Changes to a minibinder against an actinomycete integration host factor-like protein

The target was the integration host factor-like helix-two turn-helix domain-containing protein from Actinomycetes: MALPKLTPEQRQAALAKAAETRTARAKLLAEVKAGSVSLEQLLGRDDEIAKRIKVSQALRALPGIGNVKAAQLMAEADVDEARRLGGLGVQQRRKLIEAVAG

The starting minibinder was: STEAEILELVILAIYLFPQFRDLAKKNGDIENANKIEKLLFVLEDLEEYLVNSYEPKHAKKVLEIANKTIKEGMKIKKEIIEKAKQ

This is the structural model for those sequences.
Amino acid sequence: MALPKLTPEQRQAALAKAAETRTARAKLLAEVKAGSVSLEQLLGRDDEIAKRIKVSQALRALPGIGNVKAAQLMAEADVDEARRLGGLGVQQRRKLIEAVAG
Amino acid sequence: STEAEILELVILAIYLFPQFRDLAKKNGDIENANKIEKLLFVLEDLEEYLVNSYEPKHAKKVLEIANKTIKEGMKIKKEIIEKAKQ
């Protein structure tokens, strides 16, 4: 089964949305780095901008958390390297929030 | 180019699949909504690879994964629609 054929207008809308999504995610991650968005706030979002951010990216955006600490937190929460925020289970979310709130 | 064609295919799927997921959620079909969400994560990994790390020698594998993921999503869409009739 293949995707339905899209009009040129629909195709351009899809490409534009992909670019807009990338820009919005970069801005959101900058807000996390600045401390204006907490991990709990980020994980509470159900939108496409937040859900598709990689867990490793989100953790490394937090103040004081580098590559080694992010990997440790993910291992302790049983979260694989490629996992995105929207793919976290309830207990994984809780563990990550608790670990960074400490 | 081959990279651009595969990337466009992946971006179009990322654009369409949320509609399938949202339809399933609307009808209480949470299992299929979650299946679509997992496929969207696969498509996002492919997009990131195609944008940041693409190597032409992997074109066949990347296209195969994209097509398989899209085929599965379209099958799930049909299940969502069929369940909505009940």

Every structure here, and every verdict on whether a change helped binding, hurt it or left it alone, was computed rather than measured.

The short version for isoleucine 11 to phenylalanine, in the binder's first helix: predicted binding got worse. The isoleucine had rested against the target's Ala14, Leu15 and Ala18. The ring lost Ala14, and the binder's third helix let go of target Met1. That shallow surface probably suited the smaller side chain.

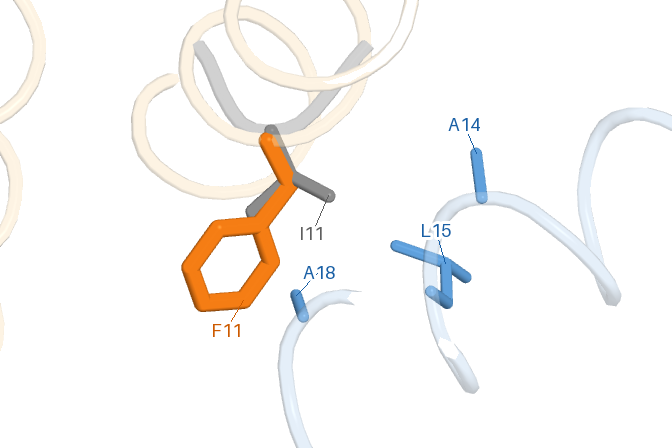
Isoleucine 11 to phenylalanine beside target Ala14, Leu15 and Ala18, with the old side chain gray, the new one orange and the target's residues blue. Throughout, dashed lines are the polar contacts of just the one model drawn; the text goes by what most predictions agree on, which may be fewer bonds.

The next variant combined glutamate 8 to glutamine, phenylalanine 17 to tyrosine and glutamate 47 to lysine, and it was modelled as a far looser binder than the incumbent, still the starting design. It could not be placed reliably on the target. Binder Glu8 and Glu47 had formed salt bridges with target Arg11 and Arg22, while Phe17 only grazed target Leu3, so the loss of the acids seemed the likelier cause.

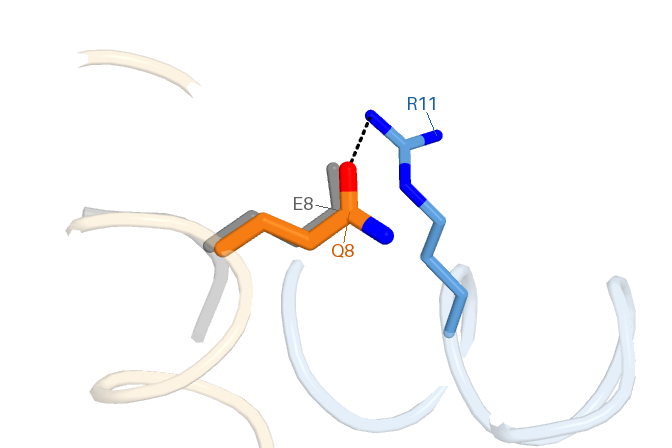
Glutamate 8 to glutamine, with target Arg11.

Per the model, isoleucine 14 to phenylalanine, leucine 16 to glutamate, leucine 40 to valine and isoleucine 70 to valine together probably left recognition intact. The binder shifted, and its Phe14 lay across target Ala14, Lys17, Ala18 and Thr21, whereas the isoleucine had only brushed Arg52. Binder Glu16 kept target Pro4 but lost Leu6, and the valines behaved like their predecessors. Gains and losses may have cancelled, and the incumbent stayed.

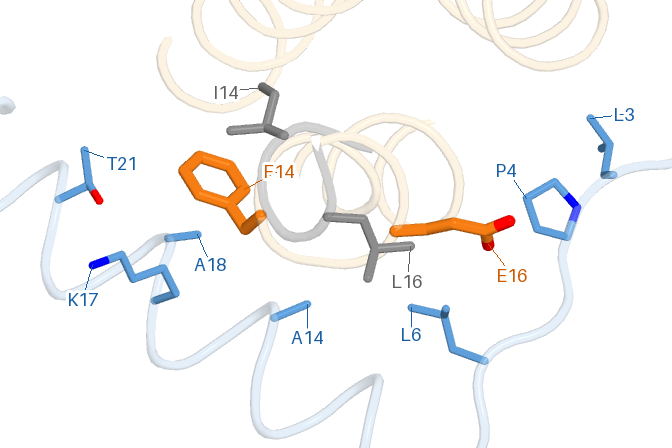
Isoleucine 14 to phenylalanine and leucine 16 to glutamate, among target Pro4, Leu6, Ala14, Lys17, Ala18 and Thr21.

For isoleucine 11 to alanine, aspartate 45 to alanine and isoleucine 70 to valine, the short version was much worse predicted binding. No dependable complex emerged. The alanines removed carbon that had covered target Ala14, Leu15 and Ala18, and an acid that had paired with target Arg84. Either could have mattered more than Val70, which the previous variant had tolerated.

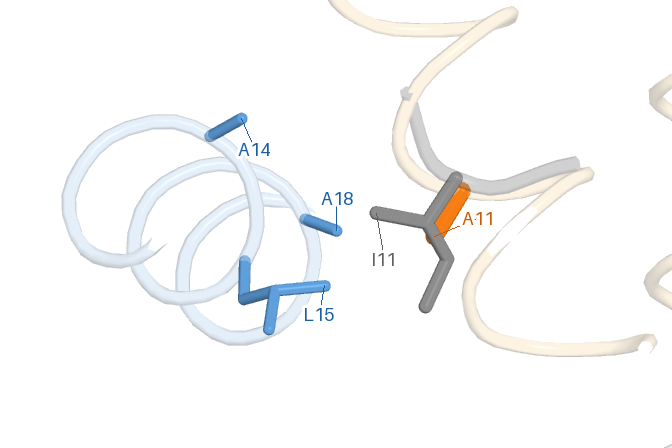
Isoleucine 11 to alanine, with target Ala14, Leu15 and Ala18.

With glutamate 8 to aspartate, lysine 25 to glutamate and glutamate 44 to aspartate, the binder was computed to be about as tight as the incumbent. Its Asp8 still paired with target Arg11, and Asp44 kept target Arg52 but lost Arg25. Reversing the charge at binder position 25 removed both an attraction to target Asp46 and a repulsion from target Lys51, perhaps an even trade. None of these changes was kept.

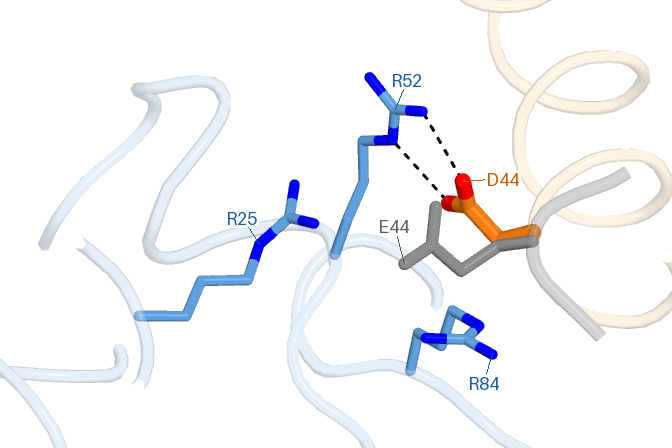
Glutamate 44 to aspartate, near target Arg25, Arg52 and Arg84.

According to the model, glutamate 37 to aspartate, leucine 40 to tyrosine, glutamate 47 to tyrosine and glutamate 48 to valine probably impaired recognition severely. All lay in the binder's second helix, where Glu37 had paired with target Lys51, Glu47 with Arg22, and Glu48 with Lys54 and Arg84. Taking acids away from so basic a surface was a plausible cause, though there was no trustworthy pose to inspect.

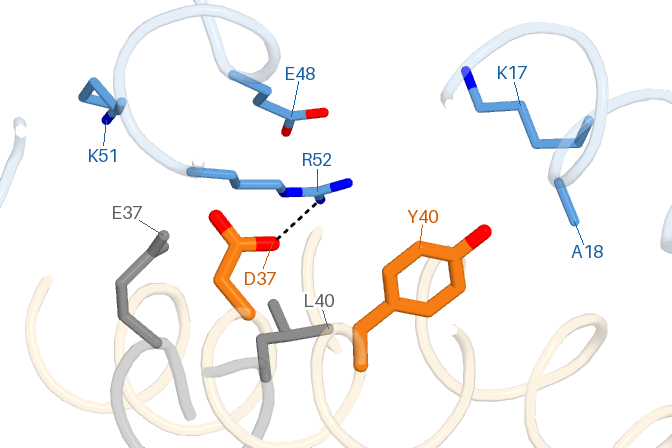
Glutamate 37 to aspartate and leucine 40 to tyrosine, with target Glu48, Lys51 and Arg52.

The verdict on leucine 12 to isoleucine, alanine 13 to glycine, methionine 74 to tyrosine and lysine 78 to glutamate: weaker expected binding. Binder Ile12 kept target Leu6 and exchanged Arg11 for Pro4, which Tyr74 also touched. Binder positions 13 and 70 lost target Leu3, and positions 74 and 78 lost Met1. The hydrophobic cradle around the target's N-terminal segment appeared to have been disturbed.

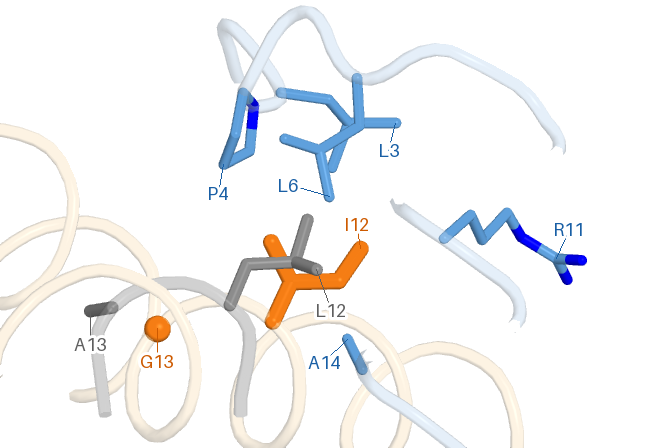
Leucine 12 to isoleucine and alanine 13 to glycine, with target Leu3, Pro4, Leu6 and Arg11.

Leucine 12 to valine, alanine 13 to glycine, asparagine 32 to histidine and lysine 78 to glutamate were evaluated together, giving a looser predicted binder than the incumbent. Val12 reached target Leu6 but not Arg11, Gly13 again lost target Leu3, and the third helix released target Met1. Binder position 32 stayed out of contact. This variant shared Gly13 and Glu78 with the previous one, which made them suspects, but neither was tested alone.

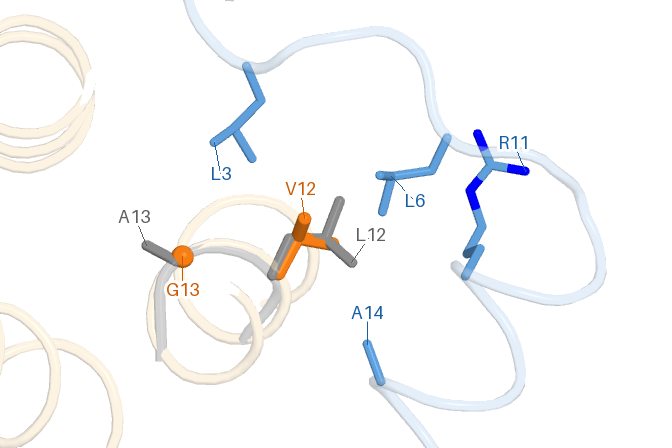
Leucine 12 to valine and alanine 13 to glycine, with target Leu3, Leu6 and Arg11.

In the model, proline 18 to serine, glutamate 37 to isoleucine and phenylalanine 41 to tyrosine probably preserved recognition. Ser18 made no lasting contact, and Ile37 gave up the salt bridge to target Lys51. Tyr41 left target Gly86 and Gly87 but stayed against Arg84, adding a backbone hydrogen bond, and binder Glu44 swapped a salt bridge with target Arg25 for one with Arg84. The exchanges seemed to balance, and the starting design remained the incumbent.

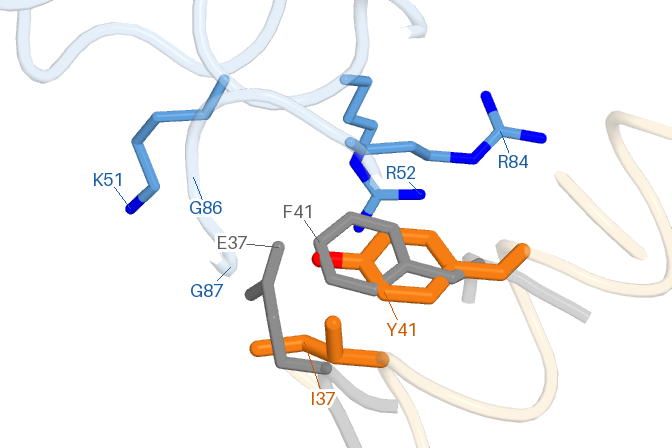
Phenylalanine 41 to tyrosine and glutamate 37 to isoleucine, with target Lys51, Arg84, Gly86 and Gly87.

The short version for proline 18 to aspartate, glutamate 44 to aspartate and aspartate 45 to phenylalanine: better predicted binding. The proline had hardly met the target, whereas Asp18 formed a salt bridge with target Arg52, despite sitting near the target's Glu48. Binder Asp44 held the same arginine while shedding the glutamate's other contacts. Phe45 merely skimmed target Arg84, where there had been a salt bridge. The acids around Arg52 looked the likeliest benefit, but all three changes went into the new incumbent.

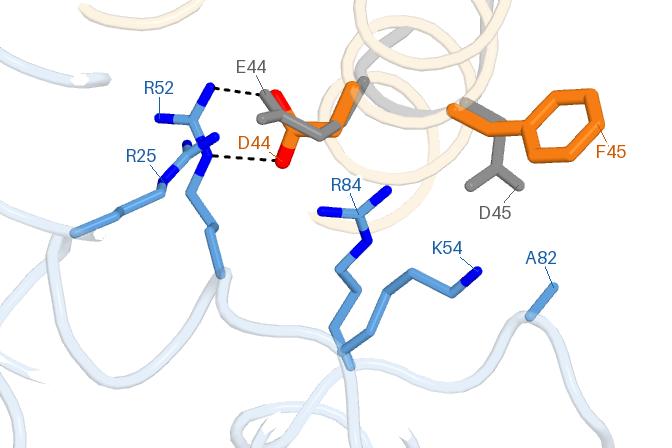
Glutamate 44 to aspartate and aspartate 45 to phenylalanine, with target Arg25, Arg52, Lys54 and Arg84.

Next came isoleucine 11 to glutamate, leucine 16 to tryptophan, glutamate 37 to aspartate and glutamate 47 to arginine, and the result was a far looser modelled binder than the incumbent. Trp16 covered target Leu3, Pro4 and Leu6 and hydrogen-bonded to the Pro4 backbone. However, binder Glu11 brought a charge to a nonpolar patch and lost target Leu15, while Asp37 and Arg47 forfeited the salt bridges to target Lys51 and Arg22. Whatever the tryptophan offered was apparently outweighed.

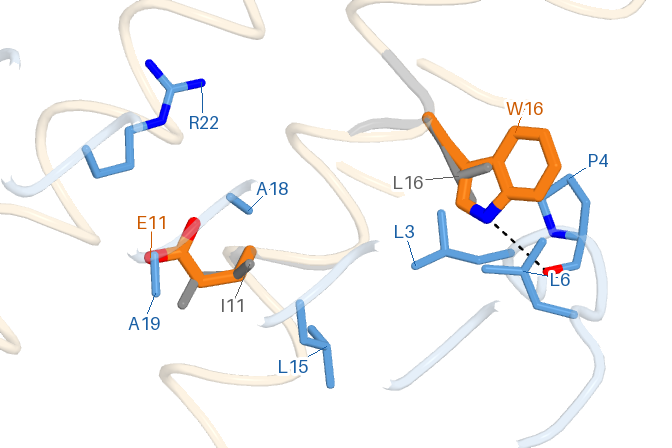
Leucine 16 to tryptophan and isoleucine 11 to glutamate, with the old binder laid onto the new pose, near target Leu3, Pro4, Leu6, Leu15 and Ala18.

Per the model, glutamate 48 to glutamine probably impaired recognition. The binder's glutamate had bridged target Lys54 and Arg84, whereas the amide only brushed target Arg25. Binder Asp44 also switched from target Arg52 to Arg84. Because the two side chains are nearly the same size, this single change argued that the charge was what counted.

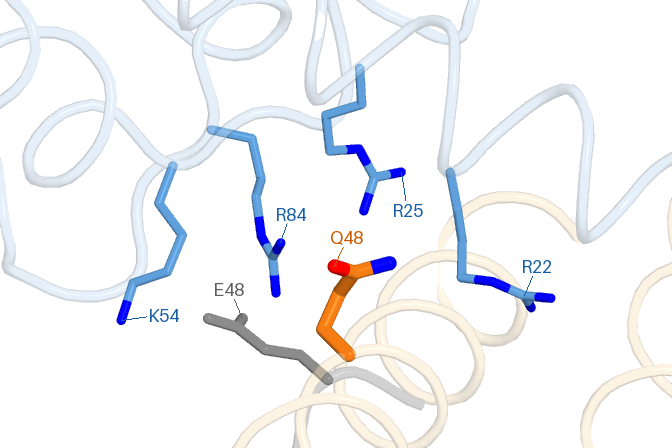
Glutamate 48 to glutamine, with target Arg22, Arg25, Lys54 and Arg84.

For phenylalanine 45 to aspartate, the prediction in brief was better binding. The reversion replaced a glancing contact with the original salt bridge to target Arg84, suggesting that the earlier gain had come in spite of the phenylalanine. This variant became the incumbent, differing from the start only by Asp18 and Asp44.

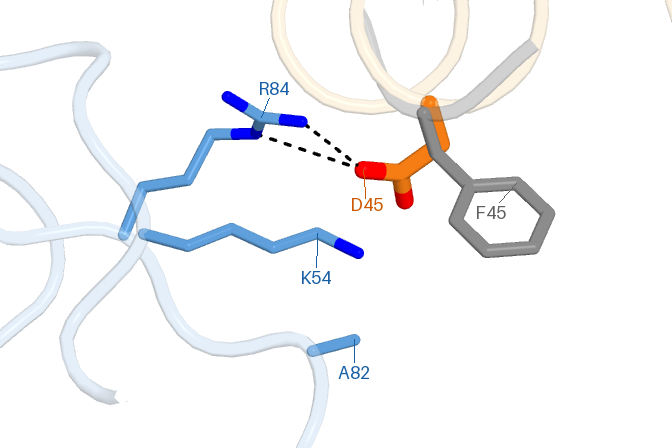
Phenylalanine 45 to aspartate, with target Lys54, Ala82 and Arg84.

The variant with leucine 12 to phenylalanine, glutamate 37 to aspartate and glutamate 48 to leucine was expected to bind more loosely than the incumbent. Phe12 kept target Leu6 and Arg11 and added Ala14 and Leu15. Asp37, though, lost target Lys51 while remaining near the like charge of target Glu48, and binder Leu48 abandoned target Lys54 and Arg84. Broader hydrophobic contact seemingly did not pay for the missing salt bridges.

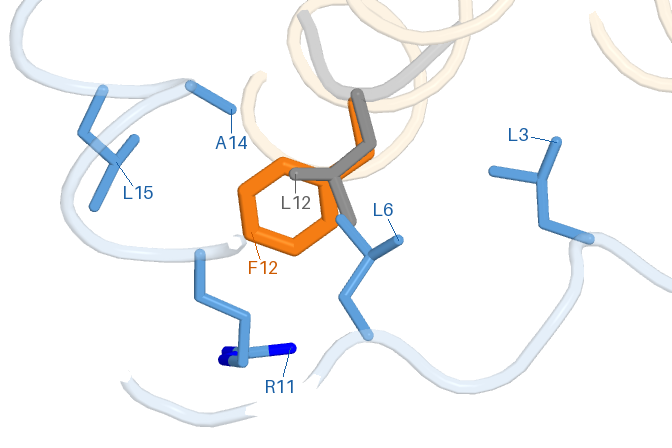
Leucine 12 to phenylalanine, with target Leu6, Arg11, Ala14 and Leu15.

By the model's account, isoleucine 11 to arginine probably weakened recognition. The new side chain still lay along target Leu15 and Ala18, but it lost Ala14 and put a positive charge near target Arg22. Poorer fit and repulsion could both have contributed.

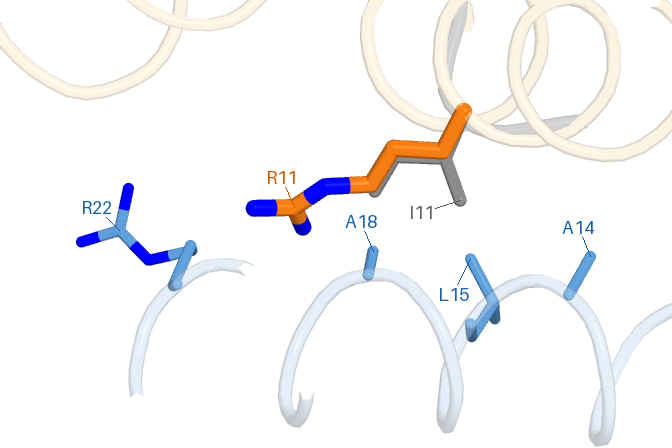
Isoleucine 11 to arginine, with target Ala14, Leu15, Ala18 and Arg22.

The short version for lysine 71 to glutamate: likely no change in predicted binding. Neither side chain at this third-helix position made steady contact with the target, which fitted the indifference to a charge reversal. The incumbent was retained.

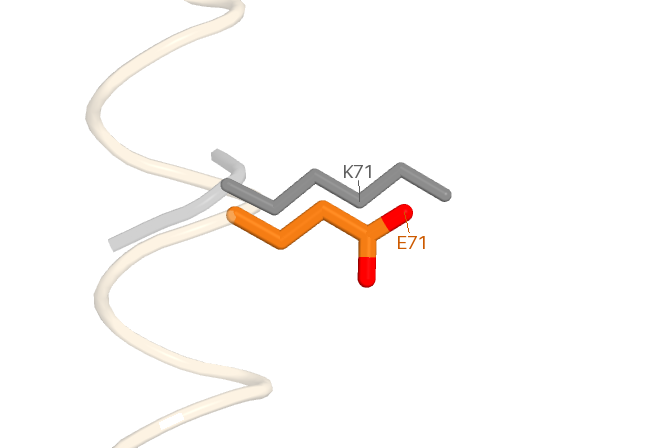
Lysine 71 to glutamate, with no target residue close enough to be drawn.

Glutamate 8 to glutamine, isoleucine 11 to phenylalanine, isoleucine 14 to aspartate and leucine 16 to methionine were tried together, and the binder was computed to be far looser than the incumbent. Asp14 gained a salt bridge to target Arg52, and Met16 added target Leu3. Against that, Gln8 left target Arg11 for Leu15, and Phe11 again missed target Ala14. The phenylalanine had already hurt on its own, and losing the acid at position 8 may have compounded it.

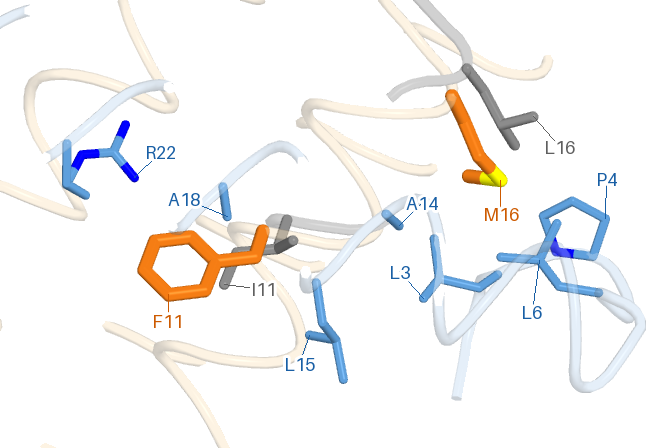
Isoleucine 11 to phenylalanine and leucine 16 to methionine, with target Leu3, Pro4, Leu6, Ala14, Leu15 and Ala18.

The model indicated that aspartate 44 to glutamate probably impaired recognition. The longer acid paired with both target Arg52 and Arg84, and binder Asp45 gained target Lys54, while binder Glu8 and Arg21 sat less snugly against target Arg11 and Glu48. The contacts did not clearly explain the result, but with Asp18 present the shorter acid was preferred.

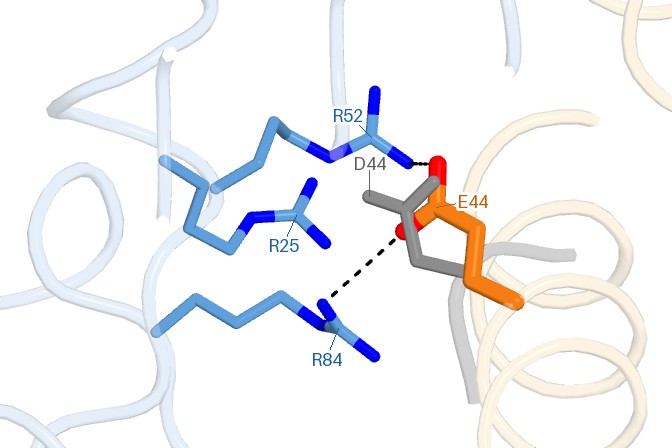
Aspartate 44 to glutamate, with target Arg25, Arg52 and Arg84.

For glutamate 3 to arginine, leucine 12 to glutamine, histidine 58 to glycine and lysine 71 to glutamate, the short version was better predicted binding. Only position 12 touched the target, and the glutamine kept target Leu6 while losing Arg11. The contacts offered no explanation for the gain. Glu71 alone had been neutral and the others were never isolated, so none could be singled out. All four were carried forward.

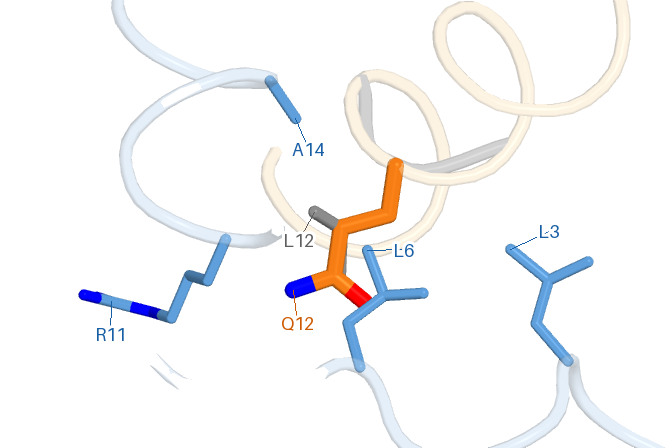
Leucine 12 to glutamine, with target Leu3, Leu6, Arg11 and Ala14.

That variant was the best overall, with a confidently modelled interface and far better predicted binding than the start. It carried Arg3, Gln12, Asp18, Asp44, Gly58 and Glu71, and its sequence was: STRAEILELVIQAIYLFDQFRDLAKKNGDIENANKIEKLLFVLDDLEEYLVNSYEPKGAKKVLEIANKTIEEGMKIKKEIIEKAKQ

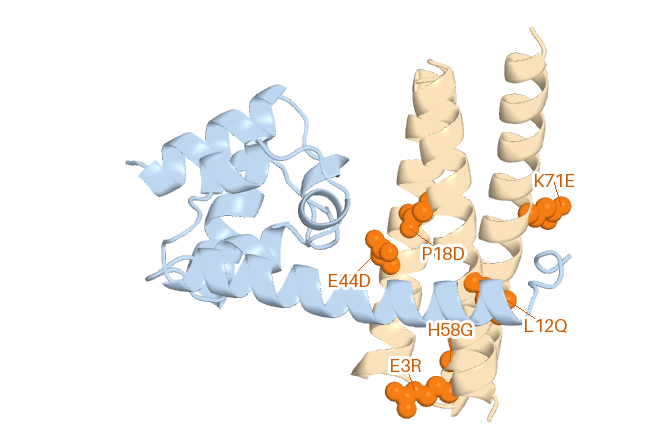
The whole final complex, with the target pale blue, the binder pale orange and the side chains that differ from the start as orange spheres.

The predictions favored a binder that offered this target two kinds of surface. One was largely nonpolar. Binder Leu9, Ala13, Leu16 and Ile70 gathered around target Leu3, Gln12 and Leu16 met target Leu6, and Met74 met target Pro4. Along the adjoining target helix, binder Tyr15 covered Ala13 and Ala14, and binder Ile11 covered Ala14, Leu15 and Ala18. Position 11 did best with that medium-sized aliphatic side chain, whereas position 12 could accept a polar one.

The other surface was acidic and faced the target's arginines and lysines. The predictions favored binder Glu48 against target Lys54 and Arg84, Asp45 against Arg84, and the short Asp44 against Arg25 and Arg52, each supported by a single change. Support for binder Asp18 against target Arg52, and for acids at binder positions 8 and 47, came only from combined changes. The things to avoid were neutralizing those acids, putting an aromatic, charged or very small residue at position 11 and, less certainly, combining glycine at 13 with glutamate at 78. Larger hydrophobic side chains added contacts, but did not rescue predicted binding in variants that had also lost the acid at position 47 or 48.